Biochemist: What surface does the binder cover on this RNA 2',3'-cyclic phosphodiesterase from Virgibacillus?

The target: MNSVPHYFVAIPLPDERKNYFKEIQKVWKKRLPYKQWPHREDLHITLKFLGAVTDSRRKQLEEELSMLENQRAFNISTGGLGYFGKPDRPRVLWGGVEKTDQLQHVYDAVEACAEKVGFQREKRPYKPHITIAKNWIGGADTSVLKEAMESDHRQEEFTVDEVVLFRIHPGHSPKYEVAARYQLKGKGI

The starting 85-residue minibinder: NSPADIRMRRAGERIIRALLAALRPYIESRRAADLQQAIDALGFVAGIFRNFRALNELAEFLENEAELGELKRDYILDRSGKDGQ

A model of the two together, with the target as the first chain:
């Protein structure tokens, strides 16, 4: 008995950014009560969560996503810490992502490709981020989180030159497998 | 087929039937609380009957379904959240 494969579309991080956020996780895991700290190889910037996808629909989606190869590569900055959730229950700790017009355009293109294959279009505004911890299990005193957000503001730029279709393998760490890659047109980095 | 083998098989069948009955609320409702209840029951039973491969496989399947559901829920909540909210 096997689960239907689950997928999402994302921008992968370069090795230097994975190392940067891994070191942030290493420092703060000791003091911040989050239940889950994603493996460095699982760090990413989500474009669209797809959920369960049949093999037939996956192949159709891969064909549609090939149009992303007509998009130009672009730079974004990542870094800084923030959170989602209530101030006394900060559900998710994330690394910041600059939302450029080019990032928004790639996000819109992914939504359009997925819609052509029958996936529901997301209507809420795109909020790019890199989840580095989740599932807060602490109390209402979040003073350590505020300290973490104040102590590290390094922003670094990298070139987004690919979009990836990831398959999810529950029960594993790391749990995301590259199912397909889409290379953007080069800026020559 | 020894008498002990027959008793073990029938005990396993009764346990499987009870676990399927515990799954029924989740199958009908798709609520996370009903799934978690079924997971807890299967985990307890699987710990007792480690040689029952089918029960262990079912427990693993349900745990994987729960994780996949959590990932979907996280995505939905992340799109609703705001910085510092």
């Amino acid at each position: 008995m096997n689960s239907v494969p689950h997928y999402f579309v994302a921008i992968p991080l370069p090795d230097e950014r994975k190392n940067y956020f891994k070191e942030i996780q290493k420092v703060w895991k000791k003091r911040l009560p989050y239940k889950q700290w994603p493996h460095r190889e699982d760090l990413h910037i989500t474009l669209k969560f797809l959920g369960a996808v049949t093999d037939s629909r996956r192949k159709q989606l891969e064909e549609e996503l090939s149009m992303l190869e007509n998009q130009r590569a672009f730079n974004i900055s990542t870094g800084g810490l923030g959170y989602f959730g209530k101030p006394d229950r900060p559900r998710v700790l994330w690394g910041g992502v600059e939302k450029t017009d080019q990032l928004q355009h790639v996000y819109d293109a992914v939504e359009a490709c997925a819609e052509k294959v029958g996936f529901q279009r997301e209507k809420r505004p795109y909020k790019p981020h890199i989840t580095i911890a989740k599932n807060w299990i602490g109390g209402a005193d979040t003073s350590v989180l505020k300290e973490a957000m104040e102590s590290d503001h390094r922003q670094e730029e990298f070139t987004v030159d690919e979009v990836v279709l990831f398959r999810i393998h529950p029960g594993h760490s790391p749990k995301y497998e590259v199912a397909a890659r889409y290379q953007l047109k080069g800026k020559g980095i | 087929n020894s008498p002990a083998d027959i008793r073990m098989r029938r005990a396993g069948e009764r346990i499987i039937r009870a676990l399927l009955a515990a799954l029924r609320p989740y199958i009908e409702s798709r609520r996370a609380a009903d799934l978690q209840q079924a997971i807890d029951a299967l985990g307890f039973v699987a710990g007792i009957f480690r040689n029952f491969r089918a029960l262990n496989e079912l427990a693993e399947f349900l745990e994987n379904e729960a994780e996949l559901g959590e990932l979907k829920r996280d995505y939905i909540l992340d799109r609703s959240g705001k910085d510092g909210q």

Structural biologist: A stretch of strands and loops, running from the target's Met1 past Phe49 to Arg91 and Tyr126. The binder lays its third helix along it. Every structure and outcome here comes from computation, with no affinity measured.

Biochemist: The first step changes the binder at two places, Ile16Val and Gly84Asp. Ile16, in helix 1, has no steady target contact; Gly84, in the tail, grazes the target's Tyr83 and Gly85. Which way would binding move?

Structural biologist: Probably nowhere; the prediction stays flat. Neither new residue engages the target, so the start remains the running best.

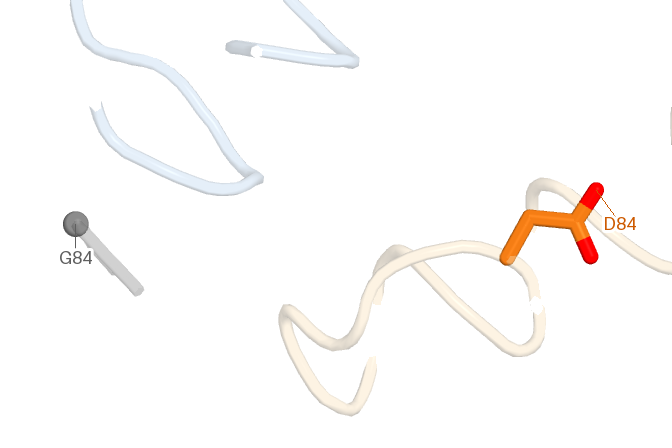
Gly84Asp, with the old residue gray and the new orange; target residues, blue in these close-ups, are too distant to appear. Here and below, any dashes link polar atoms that lie close in one sampled model; a bond that most other predictions lack is treated as absent in the text.

Biochemist: Next, Asn56Asp with Gly84Asp. Asn56 is in helix 3, clear of the target. Is this a stronger binder?

Structural biologist: No, it is predicted to be far weaker, with no reliable placement. Gly84Asp was just tolerated, so suspicion falls on Asn56Asp, though contacts offer no explanation.

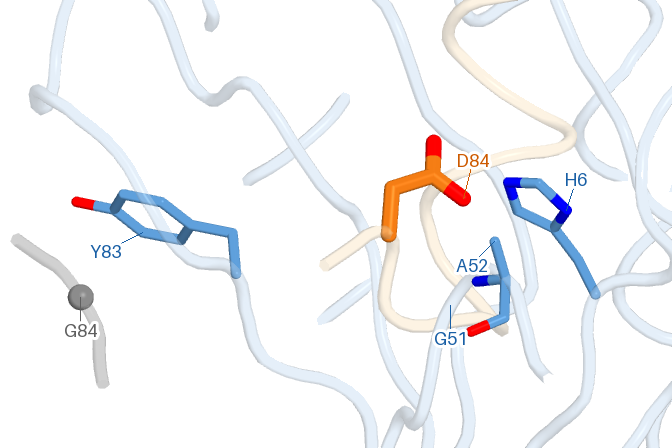
Gly84Asp overlaid on the earlier pose, with the target's His6, Gly51, Ala52 and Tyr83.

Biochemist: If Arg9Lys and Ile16Val, both at noncontacting helix 1 positions, were the only differences, would binding remain the same?

Structural biologist: Yes, about the same in the model. Both substitutions are conservative and stay off the target. Neither is kept.

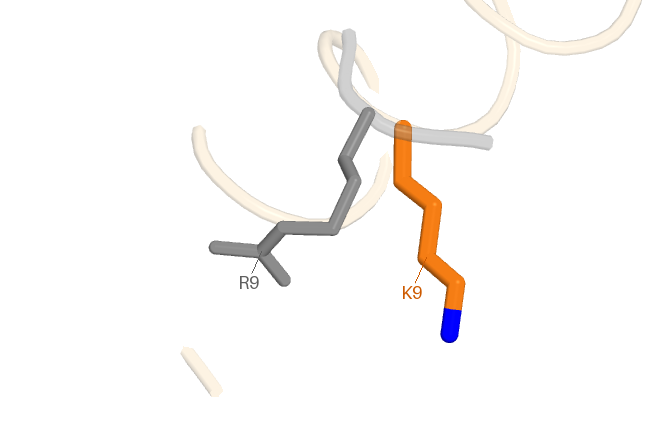
Arg9Lys, with no target residue near enough to draw.

Biochemist: Now Glu67Asp and Leu68Gln in helix 3. Glu67 touches the target's Pro170, hydrogen-bonds to the Gly171 backbone and pairs with Lys175. Leu68 rests against the target's His6, Ile168 and Pro170. Is binding preserved?

Structural biologist: No, predicted binding falls sharply, and the pose becomes uncertain. Aspartate may be too short for those partners, and glutamine too polar for that patch.

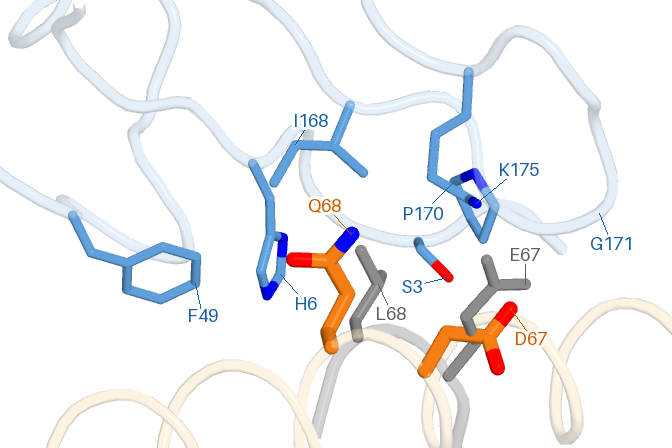
Glu67Asp and Leu68Gln overlaid near the target's His6, Ile168, Pro170 and Lys175.

Biochemist: Take Leu68Val with Leu77Met. Leu77 lies against the target's Arg91 and hydrogen-bonds to it through its own backbone. Which direction does binding go?

Structural biologist: Steeply downward, the model says, with no trustworthy pose. Valine is hydrophobic but shorter and less suited to a helix, so position 68 may need leucine's shape. Methionine could also contribute.

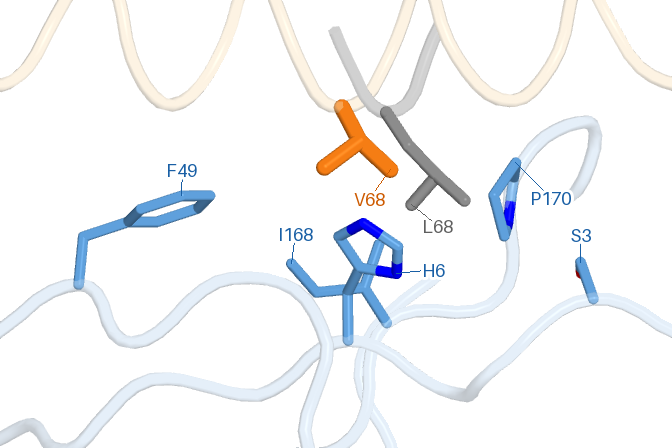
Leu68Val beside the target's His6, Phe49, Ile168 and Pro170.

Biochemist: What about Glu67Ile and Asp78Asn? Asp78 meets the target's Phe84 and His129 and forms a salt bridge with Arg91. Stronger than the running best?

Structural biologist: No, weaker by prediction, and not confidently docked. Each substitution removes a negative charge facing a positive one, so either could be responsible.

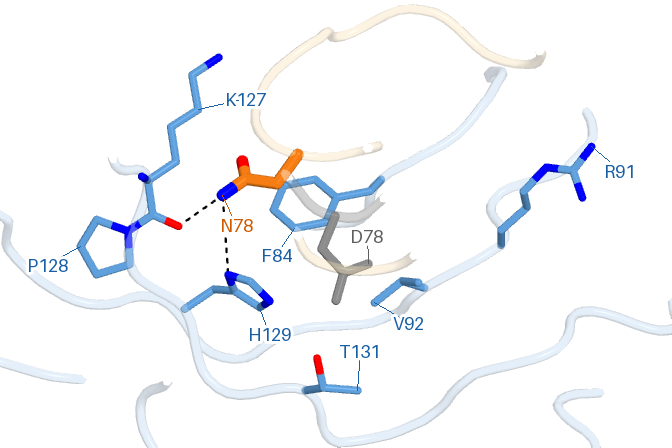
Asp78Asn among the target's Phe84, Arg91 and His129.

Biochemist: Consider Asn64Met and Glu65Ser. Asn64 touches the target's Pro170, and Glu65 hydrogen-bonds to its Ser3. Would binding stay the same?

Structural biologist: No, it is expected to decrease, and the placement is unreliable. Serine may fall short of Ser3, or methionine may fit poorly beside Pro170.

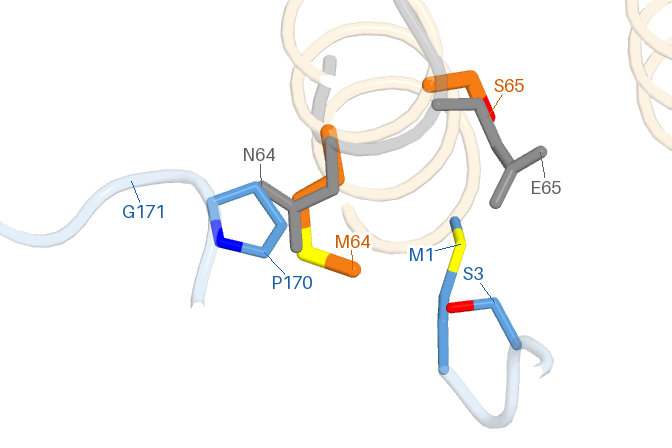
Asn64Met and Glu65Ser near the target's Met1, Ser3 and Pro170.

Biochemist: Glu67Ile returns with Ile76Val. Ile76's backbone hydrogen-bonds to the target's Arg124. Does binding hold up?

Structural biologist: No, the computed loss is large, with no dependable pose. Valine retains the backbone groups, whereas isoleucine cannot replace Glu67's polar bonds. That makes position 67 the likelier cause, though it is not isolated.

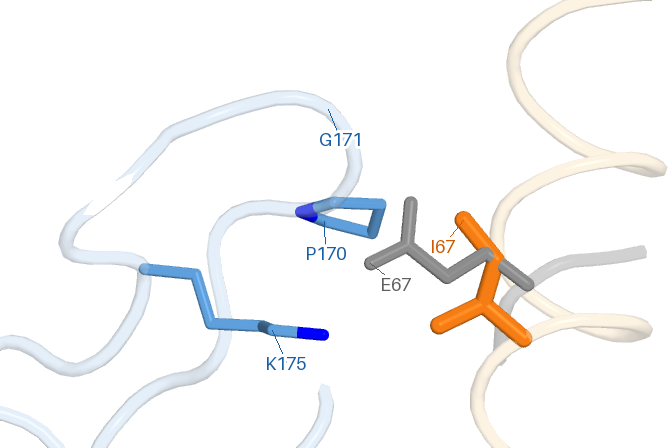
Glu67Ile beside the target's Pro170, Gly171 and Lys175.

Biochemist: Suppose the running best acquires Ile16Val and Gly81Asp. Gly81, in the tail, just brushes the target's Phe84 and Lys127. Where would binding move?

Structural biologist: Upward, by prediction, and both substitutions carry forward. Asp81 packs against the target's Phe84 and Gly85, forms a salt bridge with Arg91 and makes a backbone hydrogen bond to Lys127. Elsewhere, the binder's Glu70, Lys82 and Asp83 gain bonds to the target's Gln36, Gly85 and Lys127, respectively. Val16 still touches nothing, so I infer that the acid helps settle the tail on this positive patch.

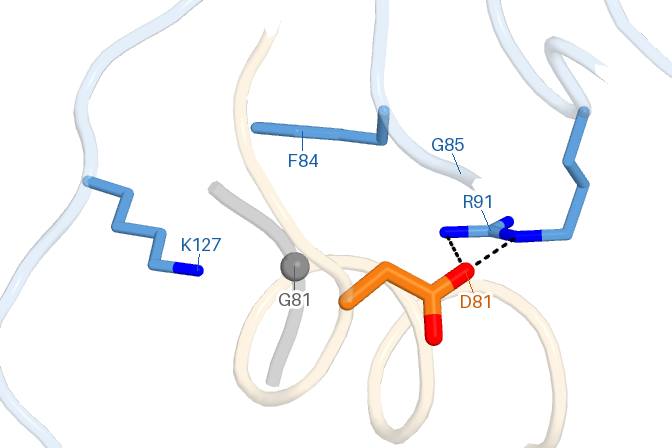
Gly81Asp with the target's Phe84, Gly85, Arg91 and Lys127.

Biochemist: On that new running best, try Arg9Lys and Gly84Asp. Arg9 remains clear of the target, but Gly84 now shares a backbone hydrogen bond with the target's Tyr83. Is the variant stronger?

Structural biologist: No, it is modelled as weaker. Neither new residue holds a contact. The binder's Glu70 also loses the target's Gln36, Asp78 loses His129, and Asp81 loses Gly85. The tail may be disturbed in this combination.

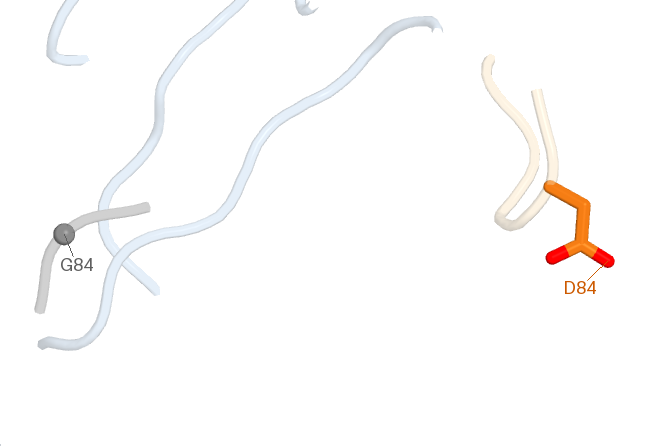
Gly84Asp with the old binder overlaid and no target residue within range.

Biochemist: Next come Leu68Val and Arg79Glu. Leu68 sits as before. Arg79 packs against the target's Glu122, Arg124 and Tyr126, and hydrogen-bonds to Tyr107 and the backbones of Arg124 and Pro125. Would binding be unchanged?

Structural biologist: No, it is predicted to drop heavily, leaving the pose uncertain. Glutamate lacks arginine's hydrogen-bond donors and may repel Glu122. Leu68Val is already suspect, though, so the cause may be shared.

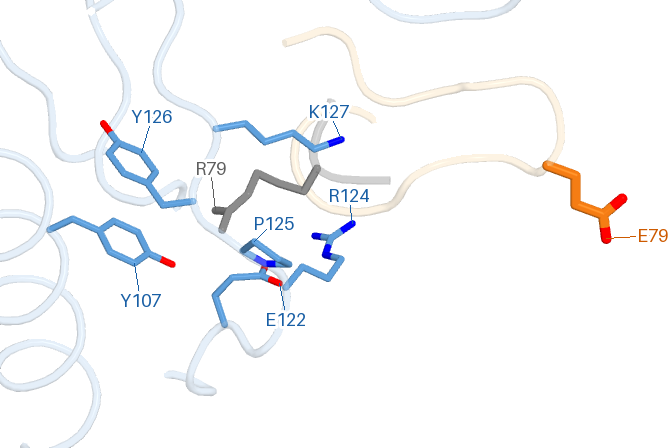
Arg79Glu overlaid near the target's Tyr107, Glu122, Arg124 and Tyr126.

Biochemist: Then Glu70Ala and Asp74Glu. Glu70 hydrogen-bonds to the target's Gln36, and Asp74 pairs with its Lys134. Is binding preserved?

Structural biologist: No, it is greatly reduced in the prediction, without a convincing placement. Alanine gives up a hydrogen bond and may alter the helix surface; glutamate keeps the charge at 74 but may overshoot its partner.

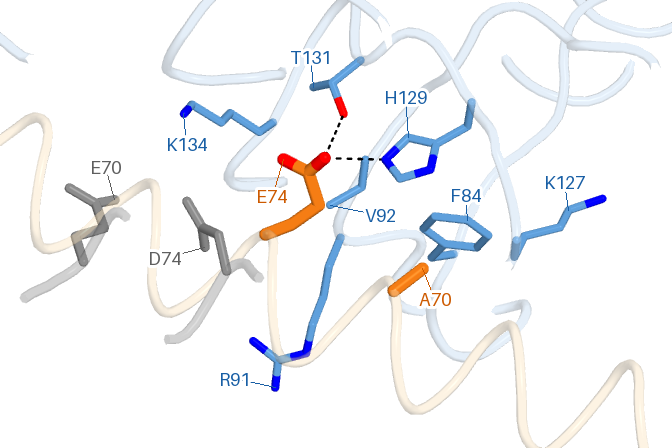
Asp74Glu and Glu70Ala, with the target's Arg91, His129, Thr131 and Lys134.

Biochemist: How about Tyr75Leu with Leu77Met? Tyr75 lies on the target's Thr46 and Phe49 and now hydrogen-bonds to Glu122, while Leu77 still meets Arg91. Up or down?

Structural biologist: Far down, the model suggests, and no pose is secure. Leucine lacks both ring and hydroxyl, which could matter here. But Leu77Met has now featured in two large losses.

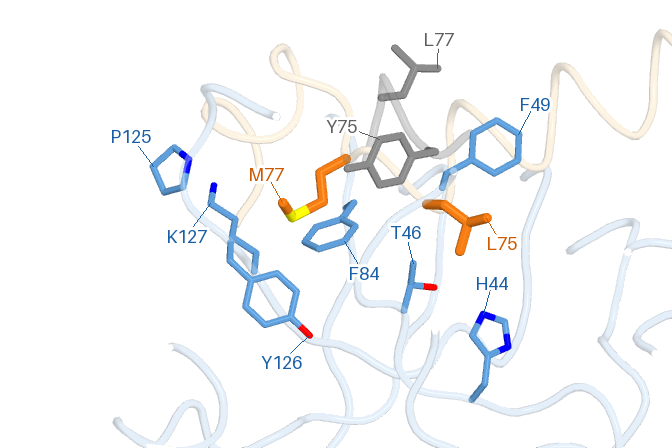
Tyr75Leu and Leu77Met near the target's Thr46, Phe49 and Phe84.

Biochemist: Now Leu71Met and Tyr75Phe. Leu71 packs against the target's Ile168. Does this pair bind more strongly?

Structural biologist: No, predicted binding is weaker. Met71 keeps Ile168 and adds the target's Tyr176. Phe75 keeps Phe49 but loses Thr46 and Glu122, and the binder's Asp83 loses its salt bridge to the target's Lys127. Both replacements for Tyr75 lack the hydroxyl, which suggests it helps, although neither appears alone.

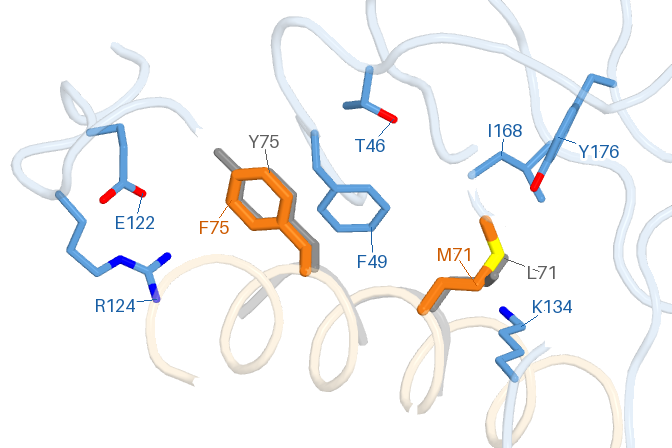
Leu71Met and Tyr75Phe with the target's Thr46, Phe49, Glu122, Ile168 and Tyr176.

Biochemist: With Glu70Ala and Arg79Thr, replacing the partners of the target's Gln36 and its Tyr107 region, would binding remain the same?

Structural biologist: No, a large decrease is expected, with no credible pose. Threonine, like glutamate, probably cannot span arginine's network. Still, Glu70Ala has also accompanied another large loss.

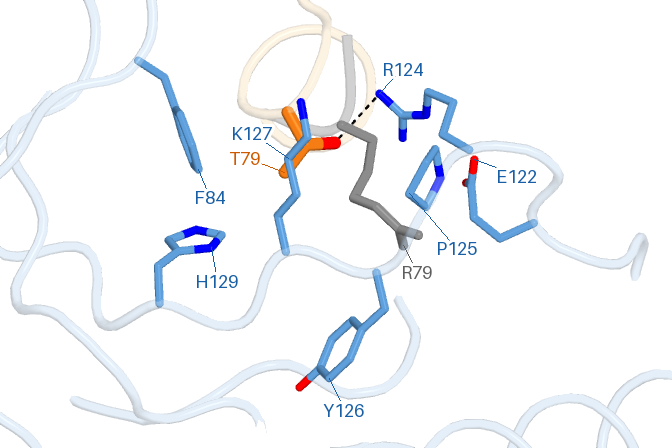
Arg79Thr beside the target's Glu122, Arg124, Pro125 and Tyr126.

Biochemist: Take Gly69Leu with Gly84Asp. Gly69, in helix 3, has no steady target contact; Gly84 has its backbone bond to the target's Tyr83. Is binding preserved?

Structural biologist: Preserved and greatly improved, by prediction, so both are kept. Leu69 has no steady target contact either, and Asp84 only skims the target's Tyr83, Phe84 and Gly85. The binder's Val16 and Arg17 now reach the target's Met1, and Arg30 reaches Gln120. Meanwhile, the binder's Glu70 loses Gln36, and Asp81 loses Gly85 and its backbone bond to Lys127.

Gly84Asp accompanied no earlier gain, so Leu69 is the likelier contributor. Replacing a flexible glycine may stiffen the helix or improve the binder's internal packing, but that is inference.

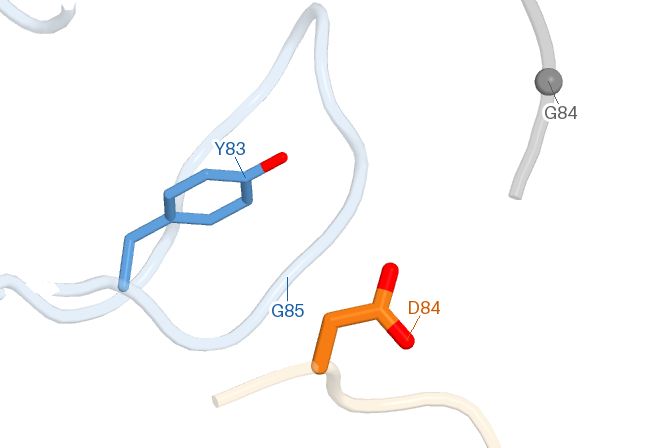
Gly84Asp with the old binder overlaid, beside the target's Tyr83 and Gly85.

Biochemist: Which design is best overall?

Structural biologist: That one, carrying Ile16Val, Gly69Leu, Gly81Asp and Gly84Asp. Its modelled interface is confident, and it is predicted to bind far better than the start.

Its sequence is: NSPADIRMRRAGERIVRALLAALRPYIESRRAADLQQAIDALGFVAGIFRNFRALNELAEFLENEAELLELKRDYILDRSDKDDQ

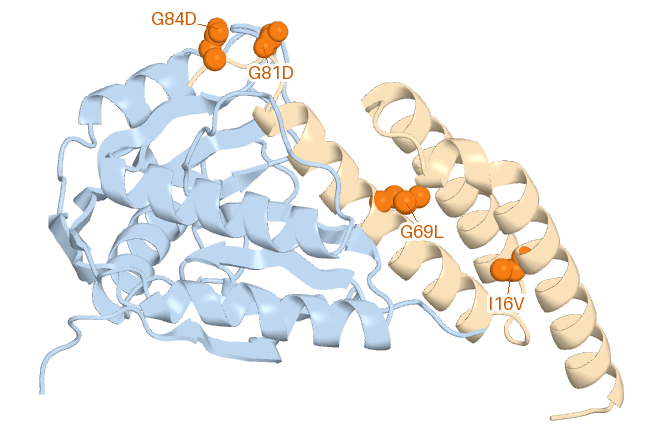
The final complex, with the target pale blue, the binder pale orange and the changed side chains as orange spheres.

Biochemist: So what does this target want from a binder?

Structural biologist: The predictions favor keeping the contact face of helix 3, with the caution that substitutions always came in pairs. The binder's Leu68 and Leu71 supply hydrophobic packing around the target's Ile168, and Tyr75 sets a ring against Thr46 and Phe49. The binder's acids Glu67, Asp74 and Asp78 meet the target's Lys175, Lys134 and Arg91, respectively. Leu77 also holds the target's Arg91, while Arg79 provides a long hydrogen-bond donor for Tyr107 and the Arg124–Pro125 backbone.

They also favor the combinations that put leucine at binder position 69 and aspartate at 81, although neither residue holds a steady target contact in the final model. They disfavor neutralizing or resizing the interface acids, shrinking Leu68 or making it polar, and replacing Tyr75 or Arg79.